Student: How does an antibody grip a mostly helical surface where greasy leucine, methionine and isoleucine side chains lie among acids and bases? The target is a spore coat protein from an Acholeplasmataceae bacterium, possibly just one domain of it.

Target: MNDKELMNDLLATVKFNCDLFLNGTIESSTPDVREAFNASLFESLRIQDEIAKKLSERGWYQINLVEPAKVQQTEKKFANQSFS

Starting antibody Fv: VH: EVQLQQSGPELVKPGASVKISCKASGYTFTNHAMNWVKQSPEKSLEWIGEMQPDTGRATYNQNFKAKATLTVDQSSSTAYMQLKSLTSEDSAVYYCAREEWILNGGLFFLLSVWGTGTTVTVSS VL: DIQMTQSPASLSASVGATVTITCRTSENIGKSVAWYQQRQGKSPQLLVYAASKLADGVPSRFSGSGSGTQYSLKINSLQSEDVARYYCQHDSSLPFTFGGGTQLEIK

Tutor: It has to cover the nonpolar patch while accommodating the charges around it. Every structure and outcome here is a computed prediction, untested by experiment. Numbering runs sequentially along each chain, rather than by an antibody scheme.

At the start, heavy CDR3 lies across target Leu6, Met7, Leu10 and Ile51. Heavy CDR1 meets target Asn2 and Asp3, heavy CDR2 reaches target Arg58 through Trp60, and light CDR3 rests on target Glu57 and Arg58.

Student: What is the binding consequence of heavy T30D with W101L?

Tutor: Reduced binding is predicted, so we keep the starting sequence as the working design. Heavy Thr30 in CDR1 only grazes target Asn2, while heavy Trp101 in CDR3 hydrogen-bonds to target Asp3 and covers Leu6, Met7 and Leu10. Leucine cannot make that bond, but the variant has no reliable pose to show which mutation matters.

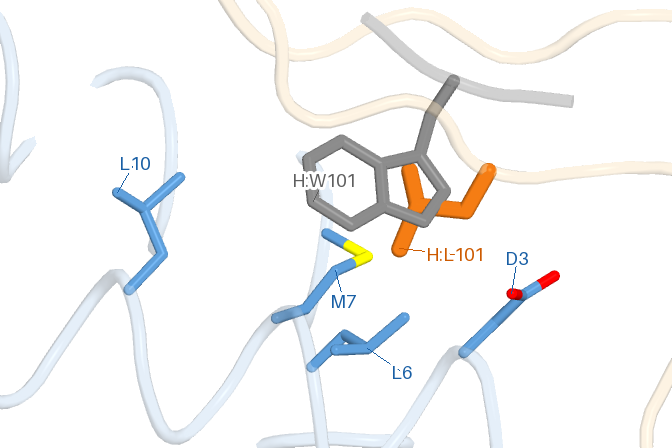
Heavy W101L near target Asp3, Leu6, Met7 and Leu10, with the old side chain gray, the new one orange and target residues blue. Throughout, dashed lines are the polar contacts of just the one model drawn; a bond that most other predictions lack is treated as absent in the text.

Student: Is heavy A33N with W101V likely to strengthen binding?

Tutor: No, it probably weakens it. Heavy Asn33 in CDR1 packs against target Trp60, which alanine only brushes. But heavy Val101 keeps just target Asp3 and Met7, and heavy CDR3 loses backbone hydrogen bonds to target Arg46 and Glu50. The loop may be less well seated.

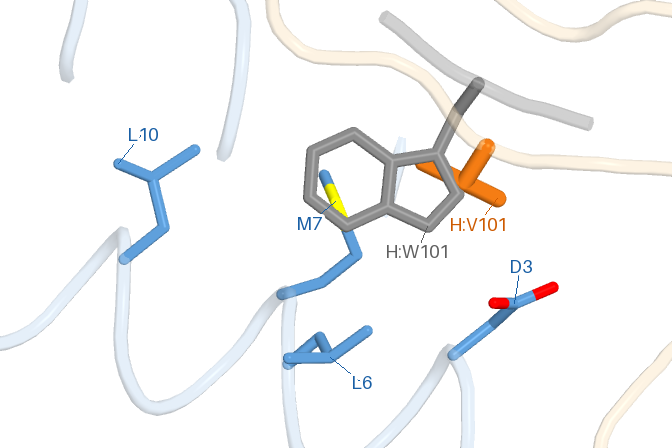
Heavy W101V beside target Asp3, Leu6, Met7 and Leu10.

Student: Good or bad for binding: heavy D54S, E99D and L103Y?

Tutor: Neither, by prediction, so the working design stays. In CDR3, heavy Tyr103 adds target Ile47 to leucine's contact with Leu10, but heavy Asp99 puts negative charge near target Asp3. In CDR2, heavy Ser54 gives up a hydrogen bond to target Asn2. Gains and losses may cancel.

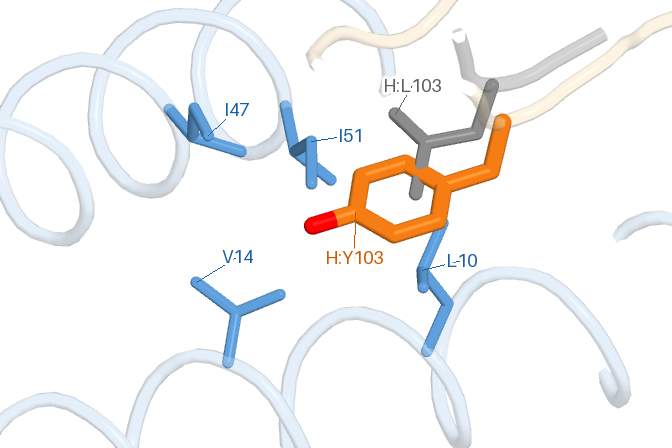
Heavy L103Y with target Leu10, Val14, Ile47 and Ile51.

Student: How do heavy N104D and G106R, both in CDR3, affect binding?

Tutor: Enhanced binding is predicted, and this becomes the working design. Heavy Gly106 hardly reaches the target, whereas arginine forms a salt bridge with target Glu50, despite the nearby positive Lys54. Heavy position 104 has no steady contact either way. The bridge is a plausible cause, though heavy Asp54 also gains one with target Lys4, and neither mutation is tried alone.

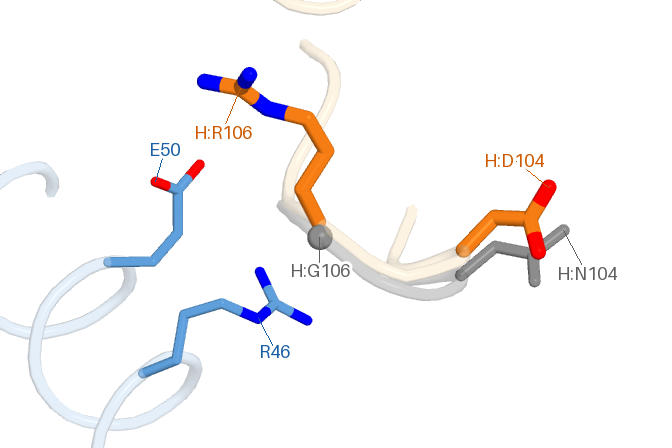
Heavy G106R and N104D with target Arg46 and Glu50.

Student: Are light L94V and F96V, in CDR3, likely to strengthen binding?

Tutor: No, they probably weaken it greatly, and no dependable pose emerges. In the working design, light Leu94 lies against target Glu57 and Arg58, its backbone hydrogen-bonding to Glu57, and light Phe96 skims Arg58. Two valines may be too short to support this edge.

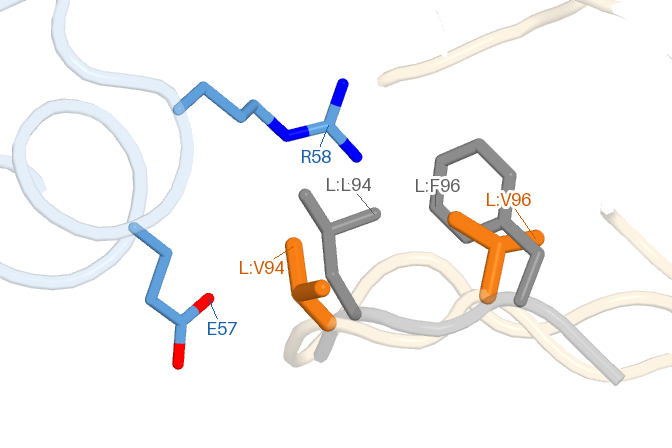
Light L94V and F96V near target Glu57 and Arg58.

Student: Good or bad: heavy E99M, W101P and F109L, all in CDR3?

Tutor: Good, the prediction says, and all three are carried forward. Heavy Met99 packs on target Asp3 and Trp60, replacing an acid that scarcely engages them. Heavy Pro101 keeps target Asp3, Leu6 and Met7 but gives up Leu10 and Trp60. Heavy Leu109 keeps target Met7 and Lys54 but leaves Arg58. Meanwhile, heavy His32 and Ala33 gain contacts with target Asp3.

So the large tryptophan is dispensable in this company. Removing a charge near target Asp3 may help, as may proline stiffening the loop, but the credit is shared.

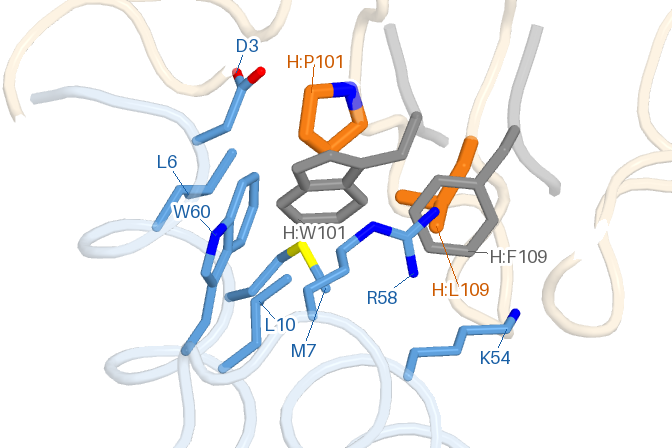
Heavy W101P and F109L with target Asp3, Leu6, Met7, Leu10, Lys54, Arg58 and Trp60.

Student: What follows from heavy E50D with light S93D?

Tutor: Sharply reduced predicted binding, so both are dropped. Heavy Asp50 in CDR2 keeps the salt bridge to target Arg58 but loses the longer glutamate's packing. Light Asp93 in CDR3 pairs with target Lys53, yet crowds the negative Glu57, which serine only brushes. Lost packing or repulsion could outweigh the extra bridge.

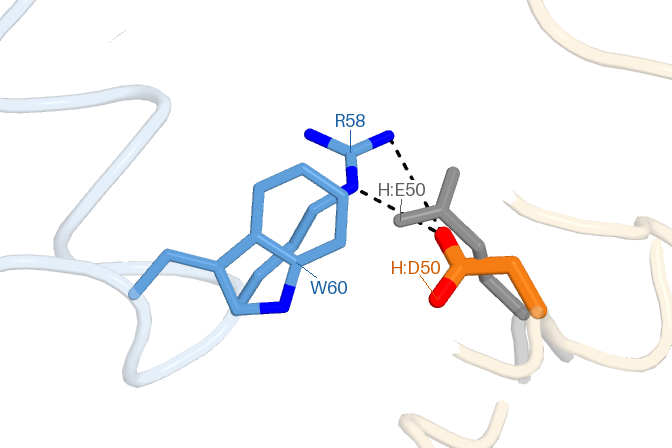
Heavy E50D beside target Arg58 and Trp60.

Student: Are heavy H32Y, Q52S and L109I likely to strengthen binding?

Tutor: No, they probably weaken it. Heavy Tyr32 in CDR1 loses histidine's hydrogen bond and packing with target Asp3. Heavy Ser52 still hydrogen-bonds to target Trp60 but lacks glutamine's packing there. Heavy Ile109 meets target Met7 and Lys54 just as leucine does, so the first two look likelier causes.

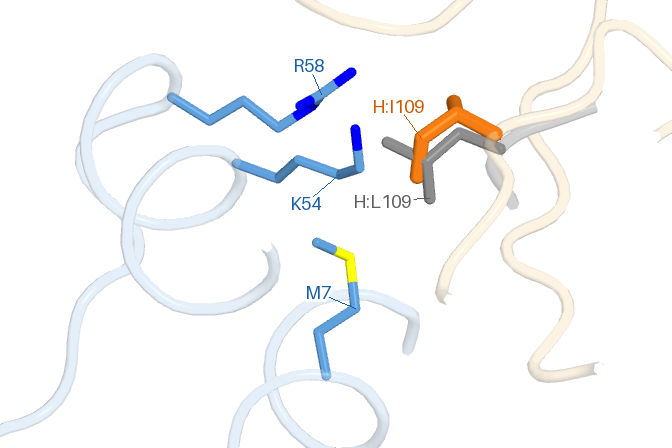
Heavy L109I among target Met7, Lys54 and Arg58.

Student: Good or bad: heavy A33E, D54S and L103Y?

Tutor: Good in the model, giving a new working design. Heavy Glu33 keeps alanine's backbone hydrogen bond to target Asp3 and its contact with Trp60, and adds packing on Asp3 despite their like charges. Heavy Ser54 loses the bond to target Asn2, and heavy Tyr103 stays on Leu10. Those two also appear in the neutral variant, which makes Glu33 a tempting explanation, but the background has changed too.

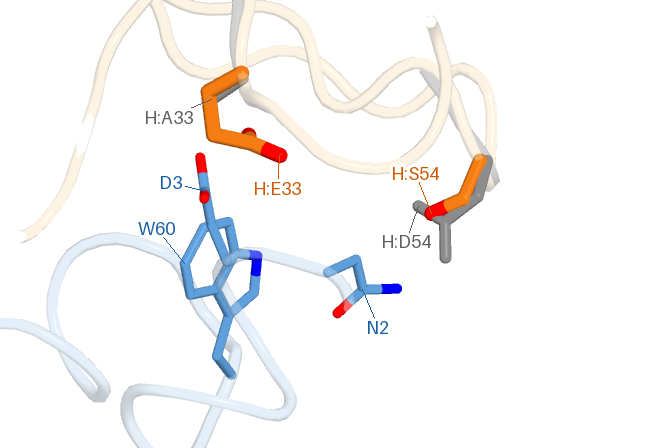
Heavy A33E and D54S with target Asn2, Asp3 and Trp60.

Student: What do heavy Y103V and R106K do to binding?

Tutor: They reduce it greatly in the prediction, leaving the pose uncertain. Valine offers less surface than heavy Tyr103 for target Leu10. Lysine keeps the charge of heavy Arg106 but has less reach and fewer hydrogen-bond donors for target Glu50. Either could matter.

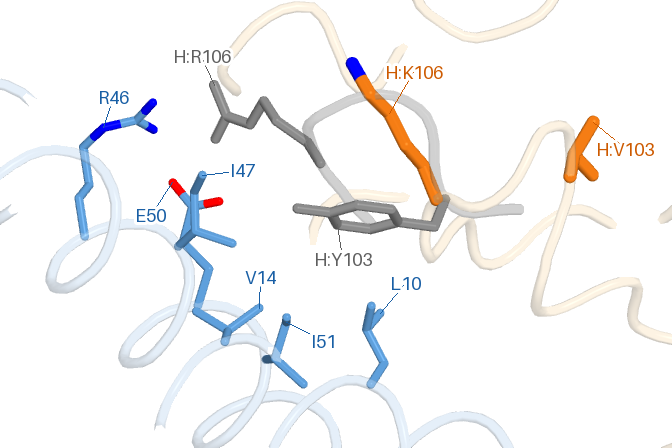
Heavy Y103V and R106K, laid onto the earlier pose, near target Leu10, Arg46, Ile47 and Glu50.

Student: Is light S93L with L94I likely to strengthen binding?

Tutor: No, it is predicted to be much weaker, with no trustworthy placement. Leucine at light 93 adds nonpolar bulk beside target Glu57. Isoleucine at light 94 branches close to the backbone, as valine does, which might disturb the fit against target Glu57 and Arg58.

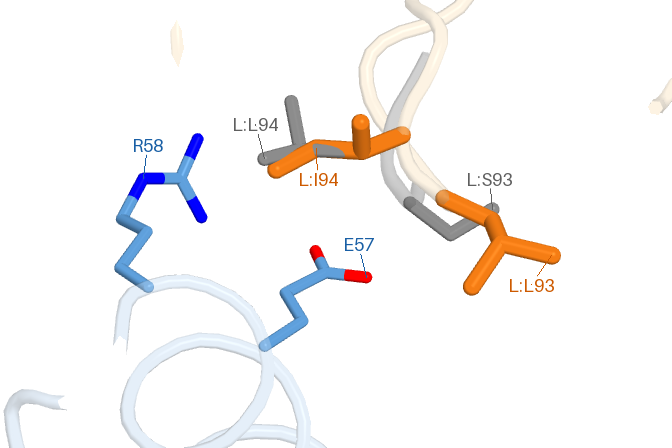
Light L94I and S93L, laid onto the earlier pose, beside target Glu57 and Arg58.

Student: Good or bad: heavy R57N, Y103L and S112D?

Tutor: Very bad for predicted binding. Heavy Arg57 in CDR2 packs on target Gly59 and hydrogen-bonds to its backbone, while the shorter asparagine makes no lasting contact. Heavy Leu103 still meets target Leu10, and heavy 112 in CDR3 has no steady contact before or after. Heavy His32 also lets go of target Asp3, so the damage may spread across loops.

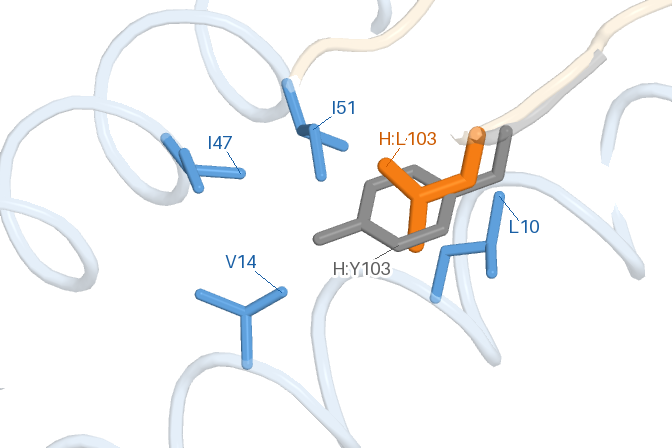
Heavy Y103L with target Leu10, Val14, Ile47 and Ile51.

Student: What is the consequence of heavy Q52V and Y103D with light F96Q?

Tutor: Much lower computed binding. Heavy Val52 packs on target Trp60 but cannot hydrogen-bond to it. Heavy Asp103 sets a charge against the greasy target Leu10, which is probably costly, and light Gln96 loses a faint contact with target Arg58. A new salt bridge from heavy Glu33 to target Arg58 does not rescue the variant.

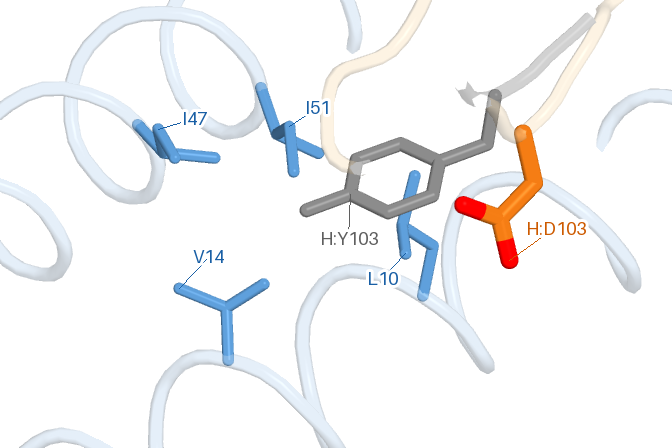
Heavy Y103D facing target Leu10, Val14, Ile47 and Ile51.

Student: Is heavy T30S with L109Y likely to strengthen binding?

Tutor: No, it probably weakens it greatly. Heavy Ser30 grazes target Asn2 as threonine does. Heavy Tyr109 leaves target Met7 for Lys54 and Arg58, hydrogen-bonding to the latter. Heavy Glu33 and Met99 lose contacts with target Asp3, and heavy Pro101 with Leu6, suggesting that the larger ring unsettles its neighbours.

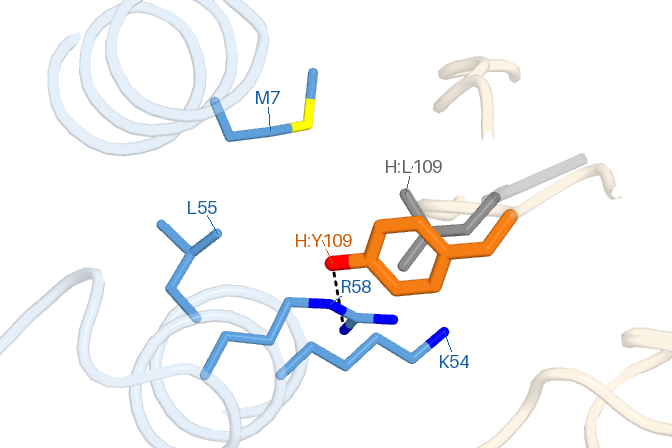
Heavy L109Y among target Met7, Lys54, Leu55 and Arg58.

Student: Good or bad: heavy T30I with light S93L?

Tutor: Very bad, as modelled, and no pose is reliable. Both replace small polar residues at the rim, next to target Asn2 and Glu57 respectively, with greasy ones. The original contacts are too faint to explain so large a drop.

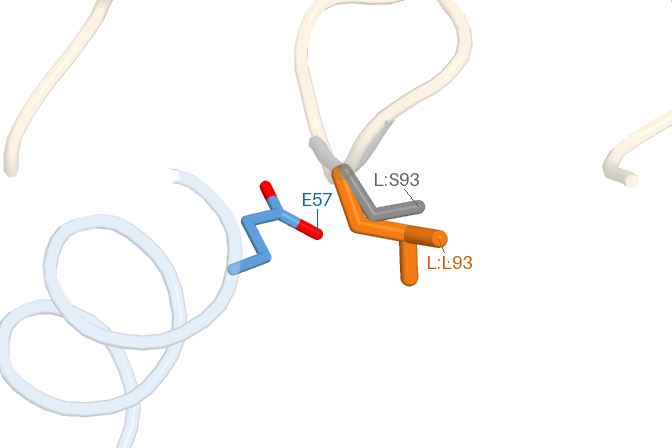
Light S93L, laid onto the earlier pose, near target Glu57.

Student: How do heavy E33K and Q52P affect binding?

Tutor: Greatly reduced binding is expected, without a settled pose. Lysine at heavy 33 might seem to suit target Asp3, but it also brings positive charge toward target Lys4 and Arg58. Proline at heavy 52 cannot make glutamine's hydrogen bond to target Trp60 and may distort CDR2.

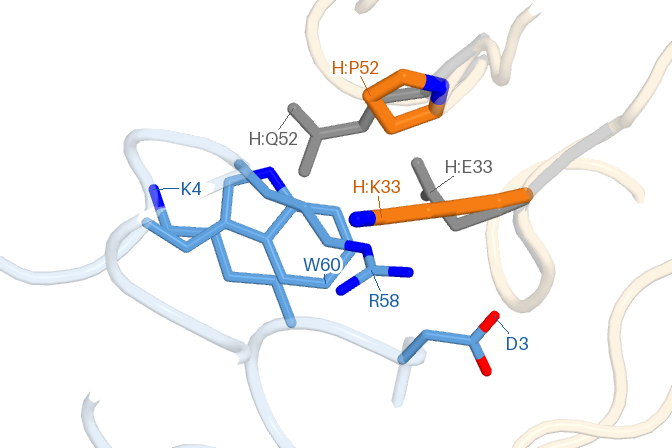
Heavy E33K and Q52P, laid onto the earlier pose, with target Asp3, Lys4, Arg58 and Trp60.

Student: Is heavy H32N with light S32T and D91A likely to strengthen binding?

Tutor: No, it is probably far weaker, and its placement is unresolved. Asparagine may not reproduce the hold of heavy His32 on target Asp3. Light Ser32 in CDR1 and Asp91 in CDR3 only skim target Lys54, though alanine removes a complementary charge there.

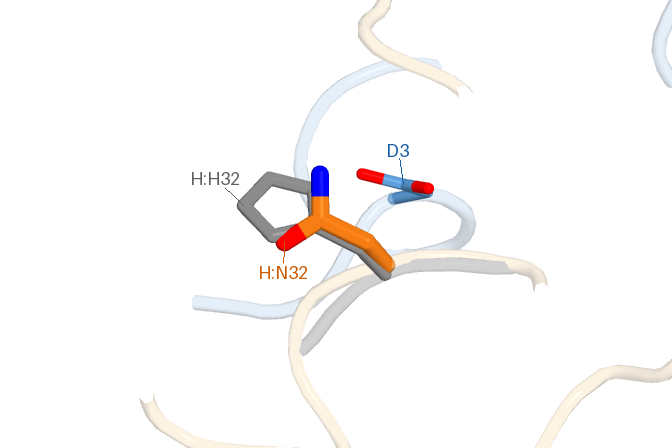
Heavy H32N, laid onto the earlier pose, beside target Asp3.

Student: Which design comes out best overall?

Tutor: The one carrying heavy A33E, D54S, E99M, W101P, L103Y, N104D, G106R and F109L, with the light chain unchanged. Its predicted binding is far better than the start's, and its interface is modelled with confidence.

Final design: VH: EVQLQQSGPELVKPGASVKISCKASGYTFTNHEMNWVKQSPEKSLEWIGEMQPSTGRATYNQNFKAKATLTVDQSSSTAYMQLKSLTSEDSAVYYCARMEPIYDGRLFLLLSVWGTGTTVTVSS VL: DIQMTQSPASLSASVGATVTITCRTSENIGKSVAWYQQRQGKSPQLLVYAASKLADGVPSRFSGSGSGTQYSLKINSLQSEDVARYYCQHDSSLPFTFGGGTQLEIK

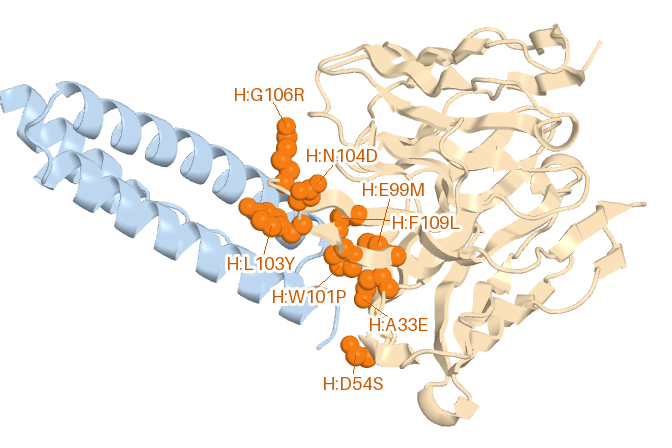
The whole final complex, with the target pale blue, the binder pale orange and side chains that differ from the start as orange spheres.

Student: So what does this target want from a binder?

Tutor: The predictions favor nonpolar cover for target Leu6, Met7, Leu10 and Ile51, supplied by heavy Pro101, Tyr103, Leu107 and Leu109. Around that patch, they favor long charged side chains: heavy Arg106 for target Glu50, heavy Glu50 for target Arg58, and heavy Arg57 for the backbone of target Gly59. Target Asp3 is held by heavy Asn31, His32, Glu33 and Met99. Heavy Gln52 both packs on and hydrogen-bonds to target Trp60, and light Leu94 covers target Glu57 and Arg58.

They disfavor shortening those long side chains, placing an acid against target Leu10, putting tyrosine at heavy 109, or altering light Ser93 and Leu94. Since every variant combines mutations, each single preference remains an inference, and an added salt bridge does not guarantee better predicted binding.